Designing a nanobody against an anticodon-binding domain-containing protein

The target, an anticodon-binding domain-containing protein or one domain of it: MDKKIAPIKIAVLPLVRNKPELVKKAKEVYQLLKPHFVCQYDELGSIGRRYRRQDEIATIFCLTVDFESLKQDDLTIRDRDTMKQERVKIKDLVKVLEKKLKE

The starting nanobody: EVQLVESGGGLVQPGGSLRLSCAASGFTLSPYDIIGWVRRAPGKGEELVARIFPVIDRTSYADSVKGRFTISADISKNTAYLQMNSLRVEDTAVYYCARLRSWDDFDRPDADYWGQGTLVTVSS

The site on the target spans a helix bearing I47, G48, R50, Y51, R52 and D55, strands bearing T64, T76, R78 and Q85, and loops that include L15 to N18, S46 and D66. The nanobody faces it with three loops, CDR1, CDR2 and CDR3. Residues are numbered sequentially along each chain, not by an antibody scheme, and from here on they belong to the nanobody unless marked as the target's.

All structures and binding outcomes here are computed, and none has been measured. Each mutant is made from the running best and compared with it, beginning with the starting nanobody.

1. In CDR2, I56 rests against target Y51 and R78 and forms a backbone hydrogen bond with target Q85. Should I56N go into the affinity-maturation round? No; it is predicted to undermine binding severely. The mutant has no reliable modelled position on the target. Asparagine is close to isoleucine in size but polar, so it probably makes a poor partner for the tyrosine ring and the arginine's hydrocarbon stem.

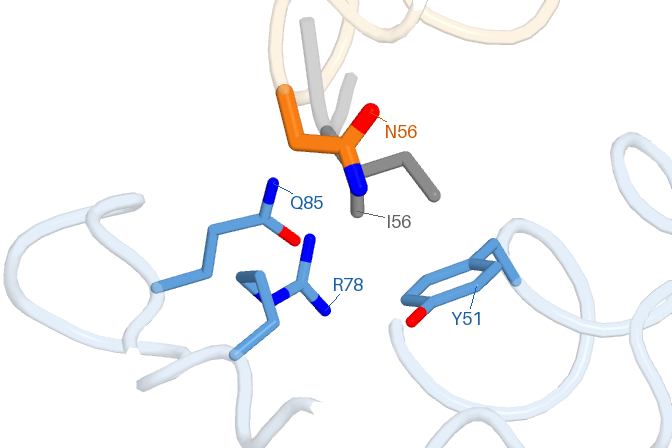
I56N laid onto the earlier design's pose near target Y51, R78 and Q85, with the old side chain gray, the new one orange and target residues blue. Throughout, dashed lines are the polar contacts of just the one model drawn; the text counts only contacts that most of the models share.

2. I56V shortens the same isoleucine, beside target Y51 and R78, by one carbon. What is the expected binding outcome? Probably unchanged binding, and the running best keeps I56. Valine still touches target Y51, R78 and Q85, though without the hydrogen bond. A branched, nonpolar side chain appears to be enough in this setting.

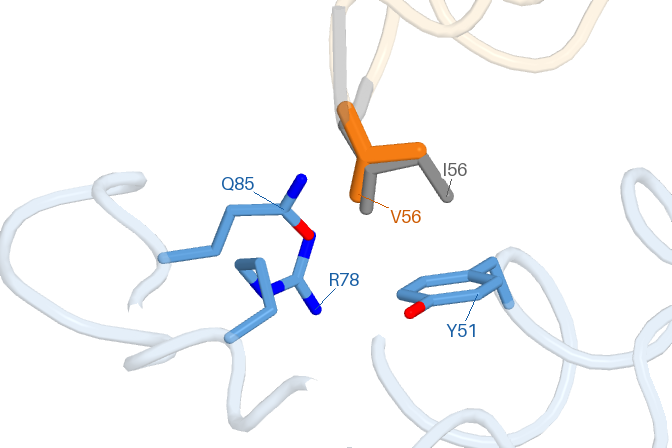
I56V beside target Y51, R78 and Q85.

3. R101E reverses the charge of a CDR3 residue that only grazes target S46. Where does this mutant stand relative to the running best? Behind it in predicted binding, so R101 stays. Glutamate grazes the same serine, while D105 loses its hydrogen bond to target N18 and I56 gains contact with target Q85. The effect may be indirect, with the loss of arginine unsettling an already acidic CDR3.

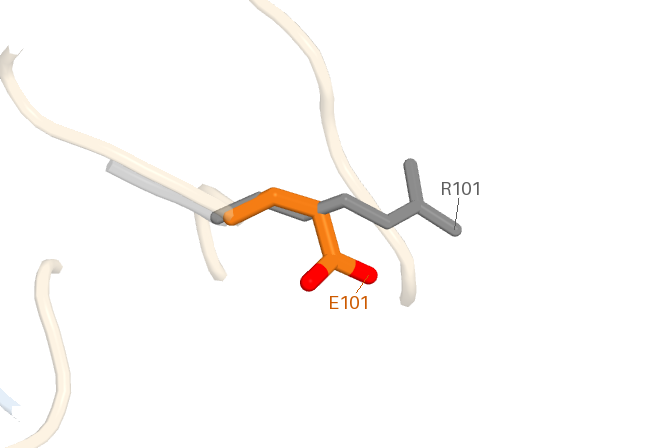
R101E, with no target residue near enough to draw.

4. Farther along CDR3, D104 lies against target V16 and N18, with a backbone hydrogen bond to the latter. Should D104Q be carried forward? No; computed binding falls sharply, and no dependable bound arrangement emerges. Glutamine is both longer and uncharged, and this mutant alone cannot tell us which difference matters.

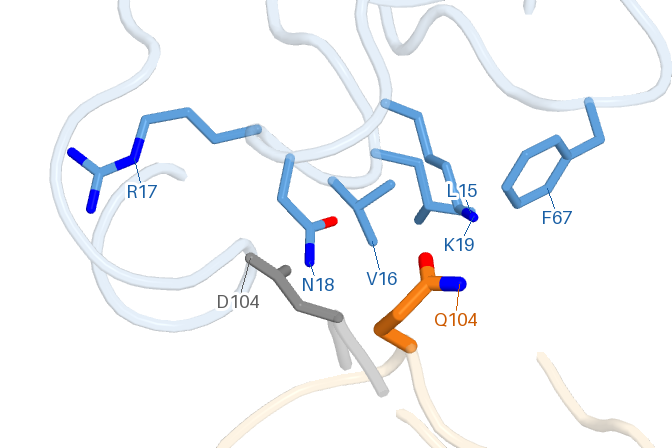
D104Q among target L15, V16, R17, N18, K19 and F67.

5. S30K replaces a CDR1 serine that hydrogen-bonds to target R52, and F53I replaces a CDR2 ring lying over target I47, G48 and Y51. What should we expect of the pair? Greatly diminished binding is predicted, and neither is kept. The complex cannot be modelled with confidence. Lysine could repel the arginine, and isoleucine could cover the helix less well than a flat ring, but the two effects cannot be separated.

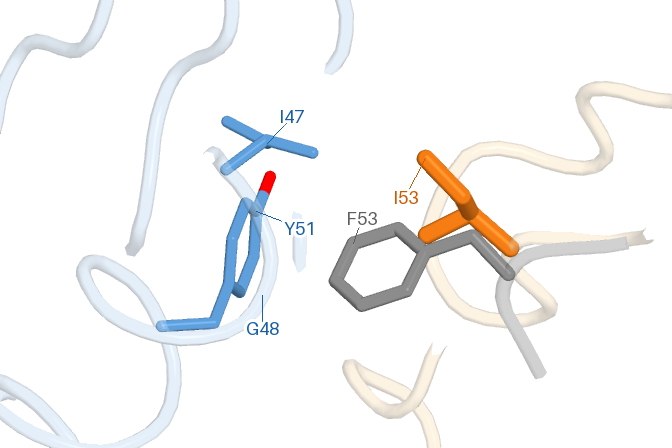
F53I beside target I47, G48 and Y51.

6. D104N neutralizes the aspartate next to target V16 and N18 while nearly preserving its shape. How does it compare with the running best? It is predicted to fall far behind, so D104 remains. Its placement on the target is uncertain. Since amides of both lengths fare badly, the negative charge is probably what this position needs.

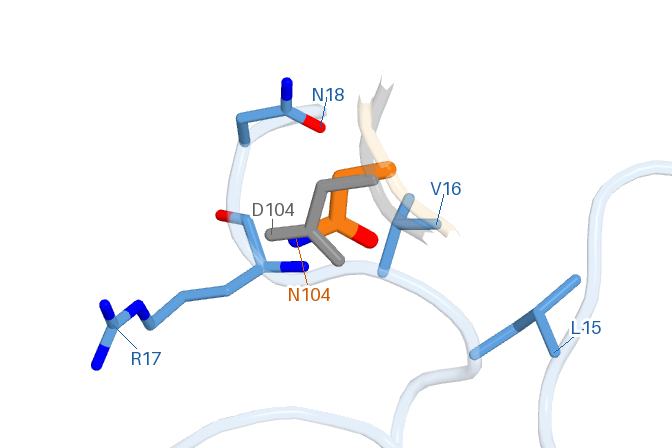
D104N laid onto the earlier design's pose near target L15, V16, R17 and N18.

7. S30Q lengthens the hydrogen-bond partner of target R52, while S102N enlarges a CDR3 serine that brushes target S46. Do these changes belong in the next design? No; together they are expected to weaken binding greatly. There is no trustworthy pose to inspect. Either position may lack room for a larger side chain, but neither change can be blamed individually.

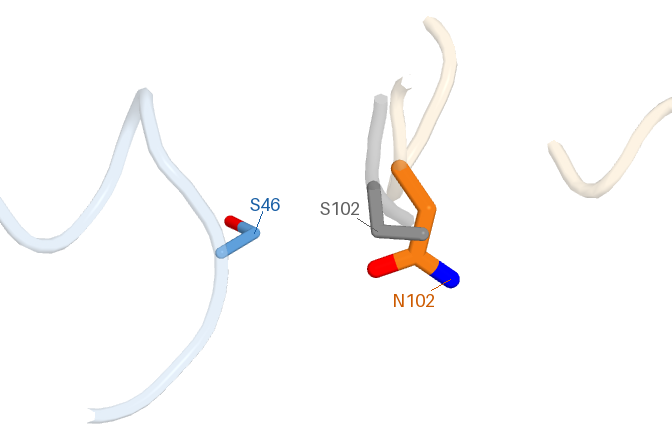
S102N beside target S46.

8. V55A trims two methyl groups from a CDR2 valine that leans on target Y51. What is the likely effect on binding? The prediction is an improvement, and this mutant becomes the running best. Alanine gives up the tyrosine contact and only skims target R78 and M83. Those contacts do not explain the gain, though a smaller residue may let CDR2 settle more comfortably.

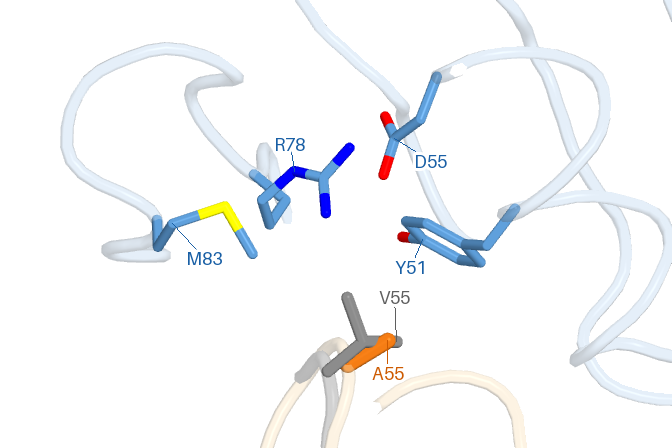
V55A among target Y51, D55, R78 and M83.

9. With A55 in place, I56 touches target Y51, R78 and Q85 and retains its backbone hydrogen bond. Where does I56V stand now? Behind the running best in computed binding, so isoleucine stays. Valine preserves all these interactions, and R58 adds contact with target L15, leaving no obvious cause. A change that is neutral beside V55 is costly beside A55, perhaps because trimming both neighbours removes too much nonpolar bulk.

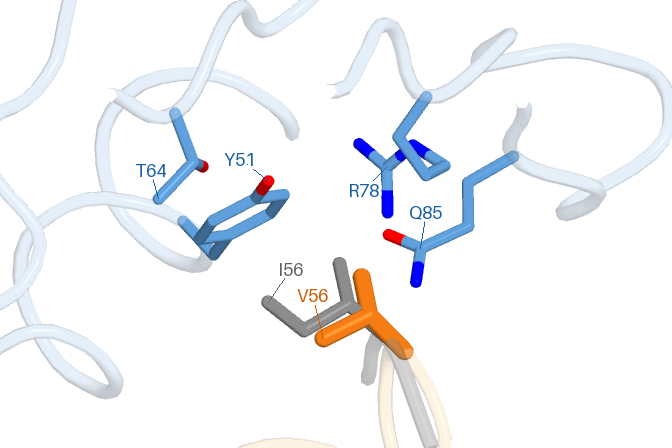
I56V among target Y51, T64, R78 and Q85.

10. I52L alters a CDR2 residue with no lasting target contact, and D104E lengthens the acid beside target V16 and N18. Should the pair go forward? Yes; it is predicted to boost binding, and both changes join the running best. L52 likewise makes no steady contact. E104 still lies against target V16 and N18, hydrogen-bonds to the backbone of target R17 and forms a salt bridge with target R50. Keeping the charge while extending its reach is a plausible explanation, although L52 may contribute from within the nanobody.

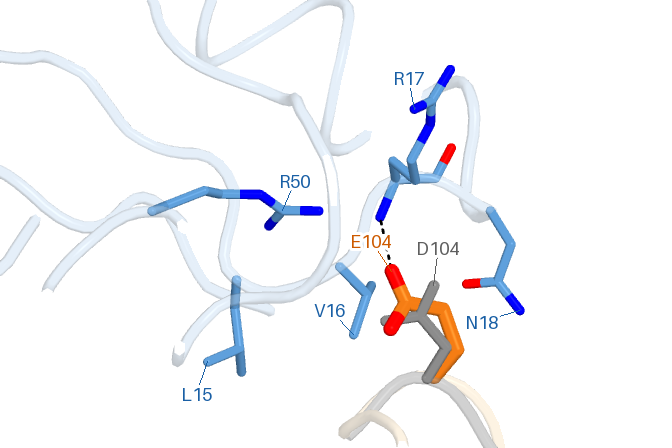
D104E among target L15, V16, R17, N18 and R50.

11. R101M puts a long, uncharged side chain in place of the arginine that grazes target S46. What binding outcome is expected? Probably diminished binding, and the change is dropped. Methionine makes the same faint contact, so the interface offers no explanation. With both glutamate and methionine trailing arginine, its positive charge may help hold CDR3 in shape.

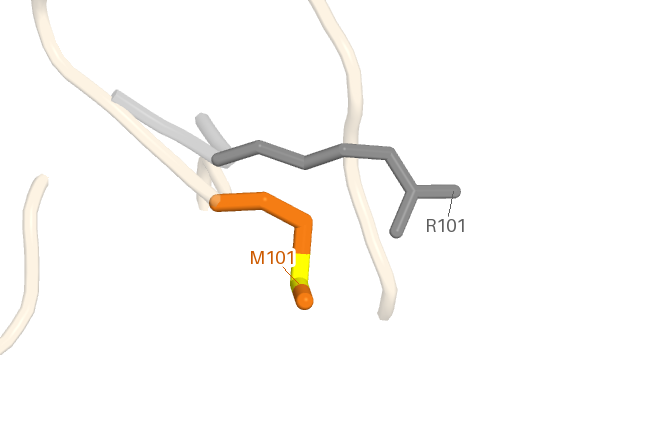
R101M, with no target residue close enough to show.

12. W103L replaces the CDR3 tryptophan that now covers target L15 and V16. Where does this mutant land against the running best? Far behind in predicted binding, so W103 is retained. Leucine touches target L15 and I47, and E104 loses its salt bridge to target R50. The broad ring probably both covers this nonpolar patch and positions the neighbouring glutamate, which a smaller hydrophobic residue may be unable to do.

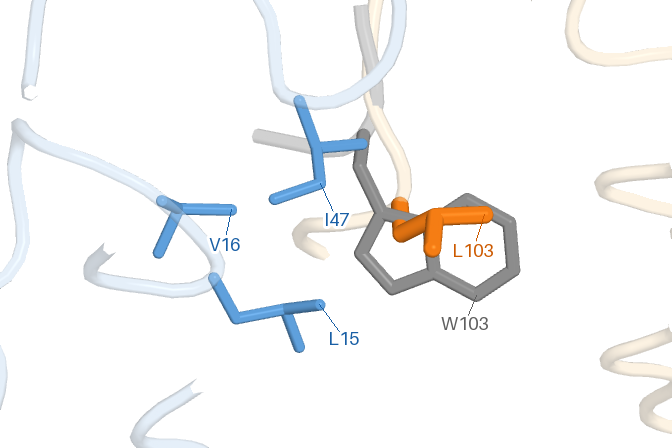
W103L beside target L15, V16 and I47.

13. In CDR2, R58 forms a salt bridge with target D66 and also sits near the positive charge of target R87. Should R58V be adopted? Yes; modelled binding improves, making this the running best. Valine only brushes target L15 and D66, but the interface shifts. D33 gains a salt bridge to target R52, and A55 settles against target R78 with a backbone hydrogen bond. Meanwhile S30 loses its hydrogen bond to target R52, Y32 leaves target G48, and I56 leaves target Y51. Relief from charge repulsion, together with the new contacts, may outweigh these losses.

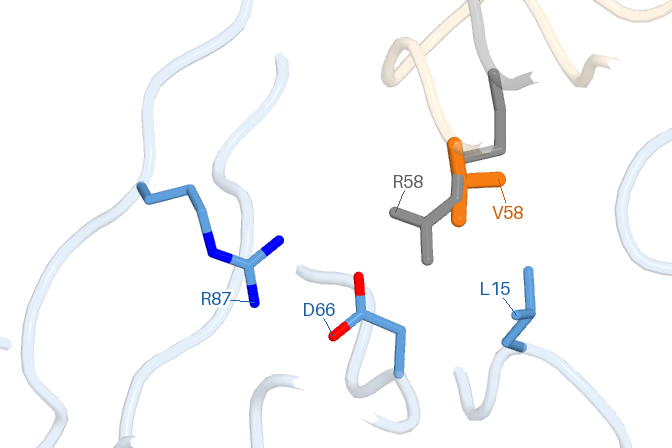
R58V beside target L15, D66 and R87.

14. S30N alters a serine now only faintly in contact with target R52, and F53L replaces the ring over target I47, G48 and Y51. What is expected of these changes together? Probably much weaker binding, so both are set aside. N30 stays marginal, while L53 keeps target I47 and G48 but misses the tyrosine. The D33 salt bridge and the hold of A55 on target R78 disappear, despite new contacts from I56 and W103. Losing the aromatic ring is a plausible cause, but it is not tested alone.

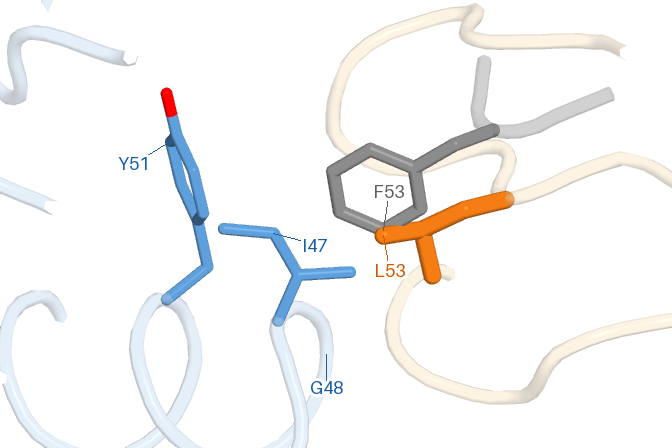
F53L beside target I47, G48 and Y51.

15. I56 now rests on target T64 and T76, in the strands. How does I56P stand relative to the running best? Far behind, by the prediction, and isoleucine remains. No convincing complex is obtained. Proline is nonpolar, but it restricts the backbone and removes an amide hydrogen, which could distort CDR2 just where A55 bonds to target R78.

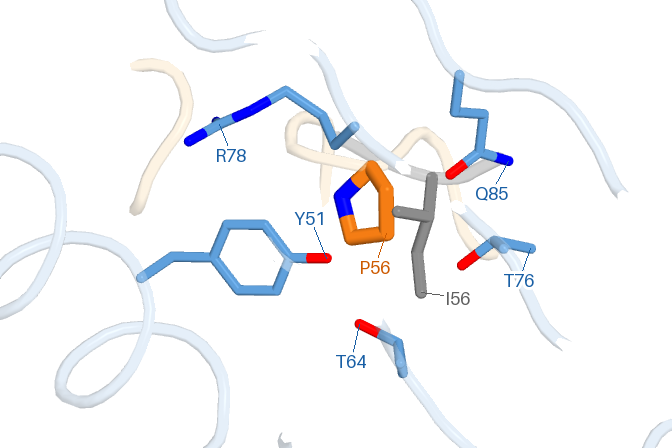
I56P among target Y51, T64, T76, R78 and Q85.

16. S102D adds a negative charge at the CDR3 serine that lightly touches target S46. Should it go into the design? No; it is computed to undermine binding badly. Aspartate sits more firmly against that target serine, and Y32 and I56 regain earlier contacts, but A55 loses both its packing and its hydrogen bond with target R78. Extra bulk or charge here may tilt the nanobody away from a more useful interaction.

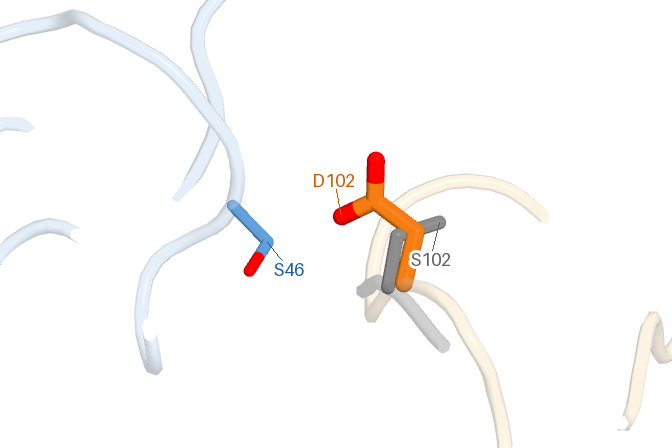
S102D beside target S46.

17. D105G removes a CDR3 side chain that now only skims target N18. What is the predicted effect on binding? Probably little or none, and the running best keeps D105. Glycine makes no lasting contact with the target. Unlike the acid at position 104, this one seems dispensable, presumably because it contributes so little to the interface.

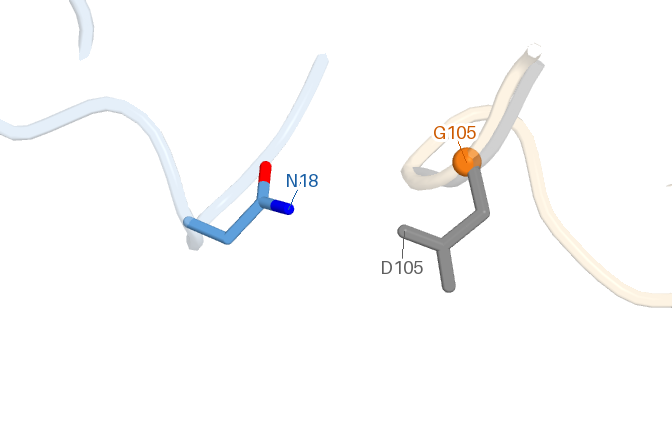
D105G beside target N18.

18. A55R puts a long, positive side chain where alanine nestles against target R78 and shares a backbone hydrogen bond with it. Where does this mutant stand? Behind the running best in expected binding, so A55 stays. Arginine keeps the hydrogen bond, reaches target Y51 and forms a salt bridge with target D55, while Y32 and I56 recover earlier contacts. However, its charge lies close to that of target R78, and D33 loses its salt bridge to target R52. Repulsion and bulk probably cost more than the new contacts return.

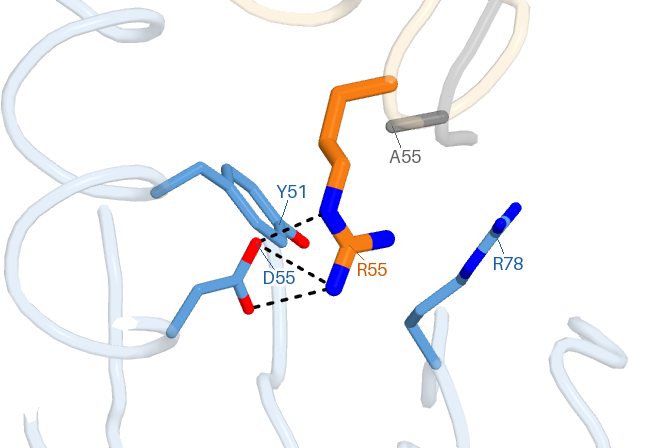
A55R beside target Y51, D55 and R78.

The best design overall carries I52L, V55A, R58V and D104E. It is predicted to bind far better than the starting nanobody, and its interface is modelled with confidence.

Its sequence: EVQLVESGGGLVQPGGSLRLSCAASGFTLSPYDIIGWVRRAPGKGEELVARLFPAIDVTSYADSVKGRFTISADISKNTAYLQMNSLRVEDTAVYYCARLRSWEDFDRPDADYWGQGTLVTVSS

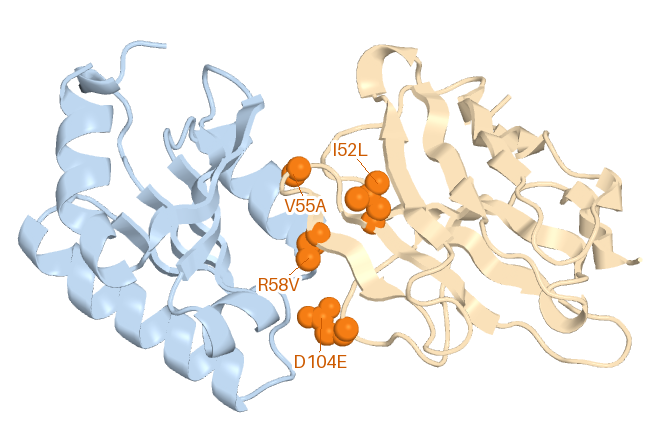
The whole final complex, with the target pale blue, the nanobody pale orange and the side chains that differ from the start as orange spheres.

What, then, does this target want from a binder? The predictions favor aromatic side chains over its nonpolar patches and acids within reach of its helix arginines. In the final model, Y32 lies against target Y51, R52 and D55 and hydrogen-bonds to that aspartate, D33 pairs with target R52, and I34 touches target I47, though none of these three positions is varied. F53 covers target I47, G48 and Y51 and seems worth keeping, on the evidence of paired changes only. In CDR3, the favored residues are tryptophan at 103, over target L15 and V16, and a negative charge at 104, where glutamate reaches target R50.

Along the rest of CDR2, the predictions favor compact, nonpolar side chains: alanine at 55 against target R78, isoleucine at 56 against target T64 and T76, and valine at 58. They argue against arginine at 55 or 58, close to the target's own arginines, even when it offers a salt bridge. They also disfavor asparagine or proline at 56, leucine at 103 and neutral amides at 104. Faint contact does not make a position free to change: D105 can give way to glycine, but predicted binding is best with R101 and S102 left alone.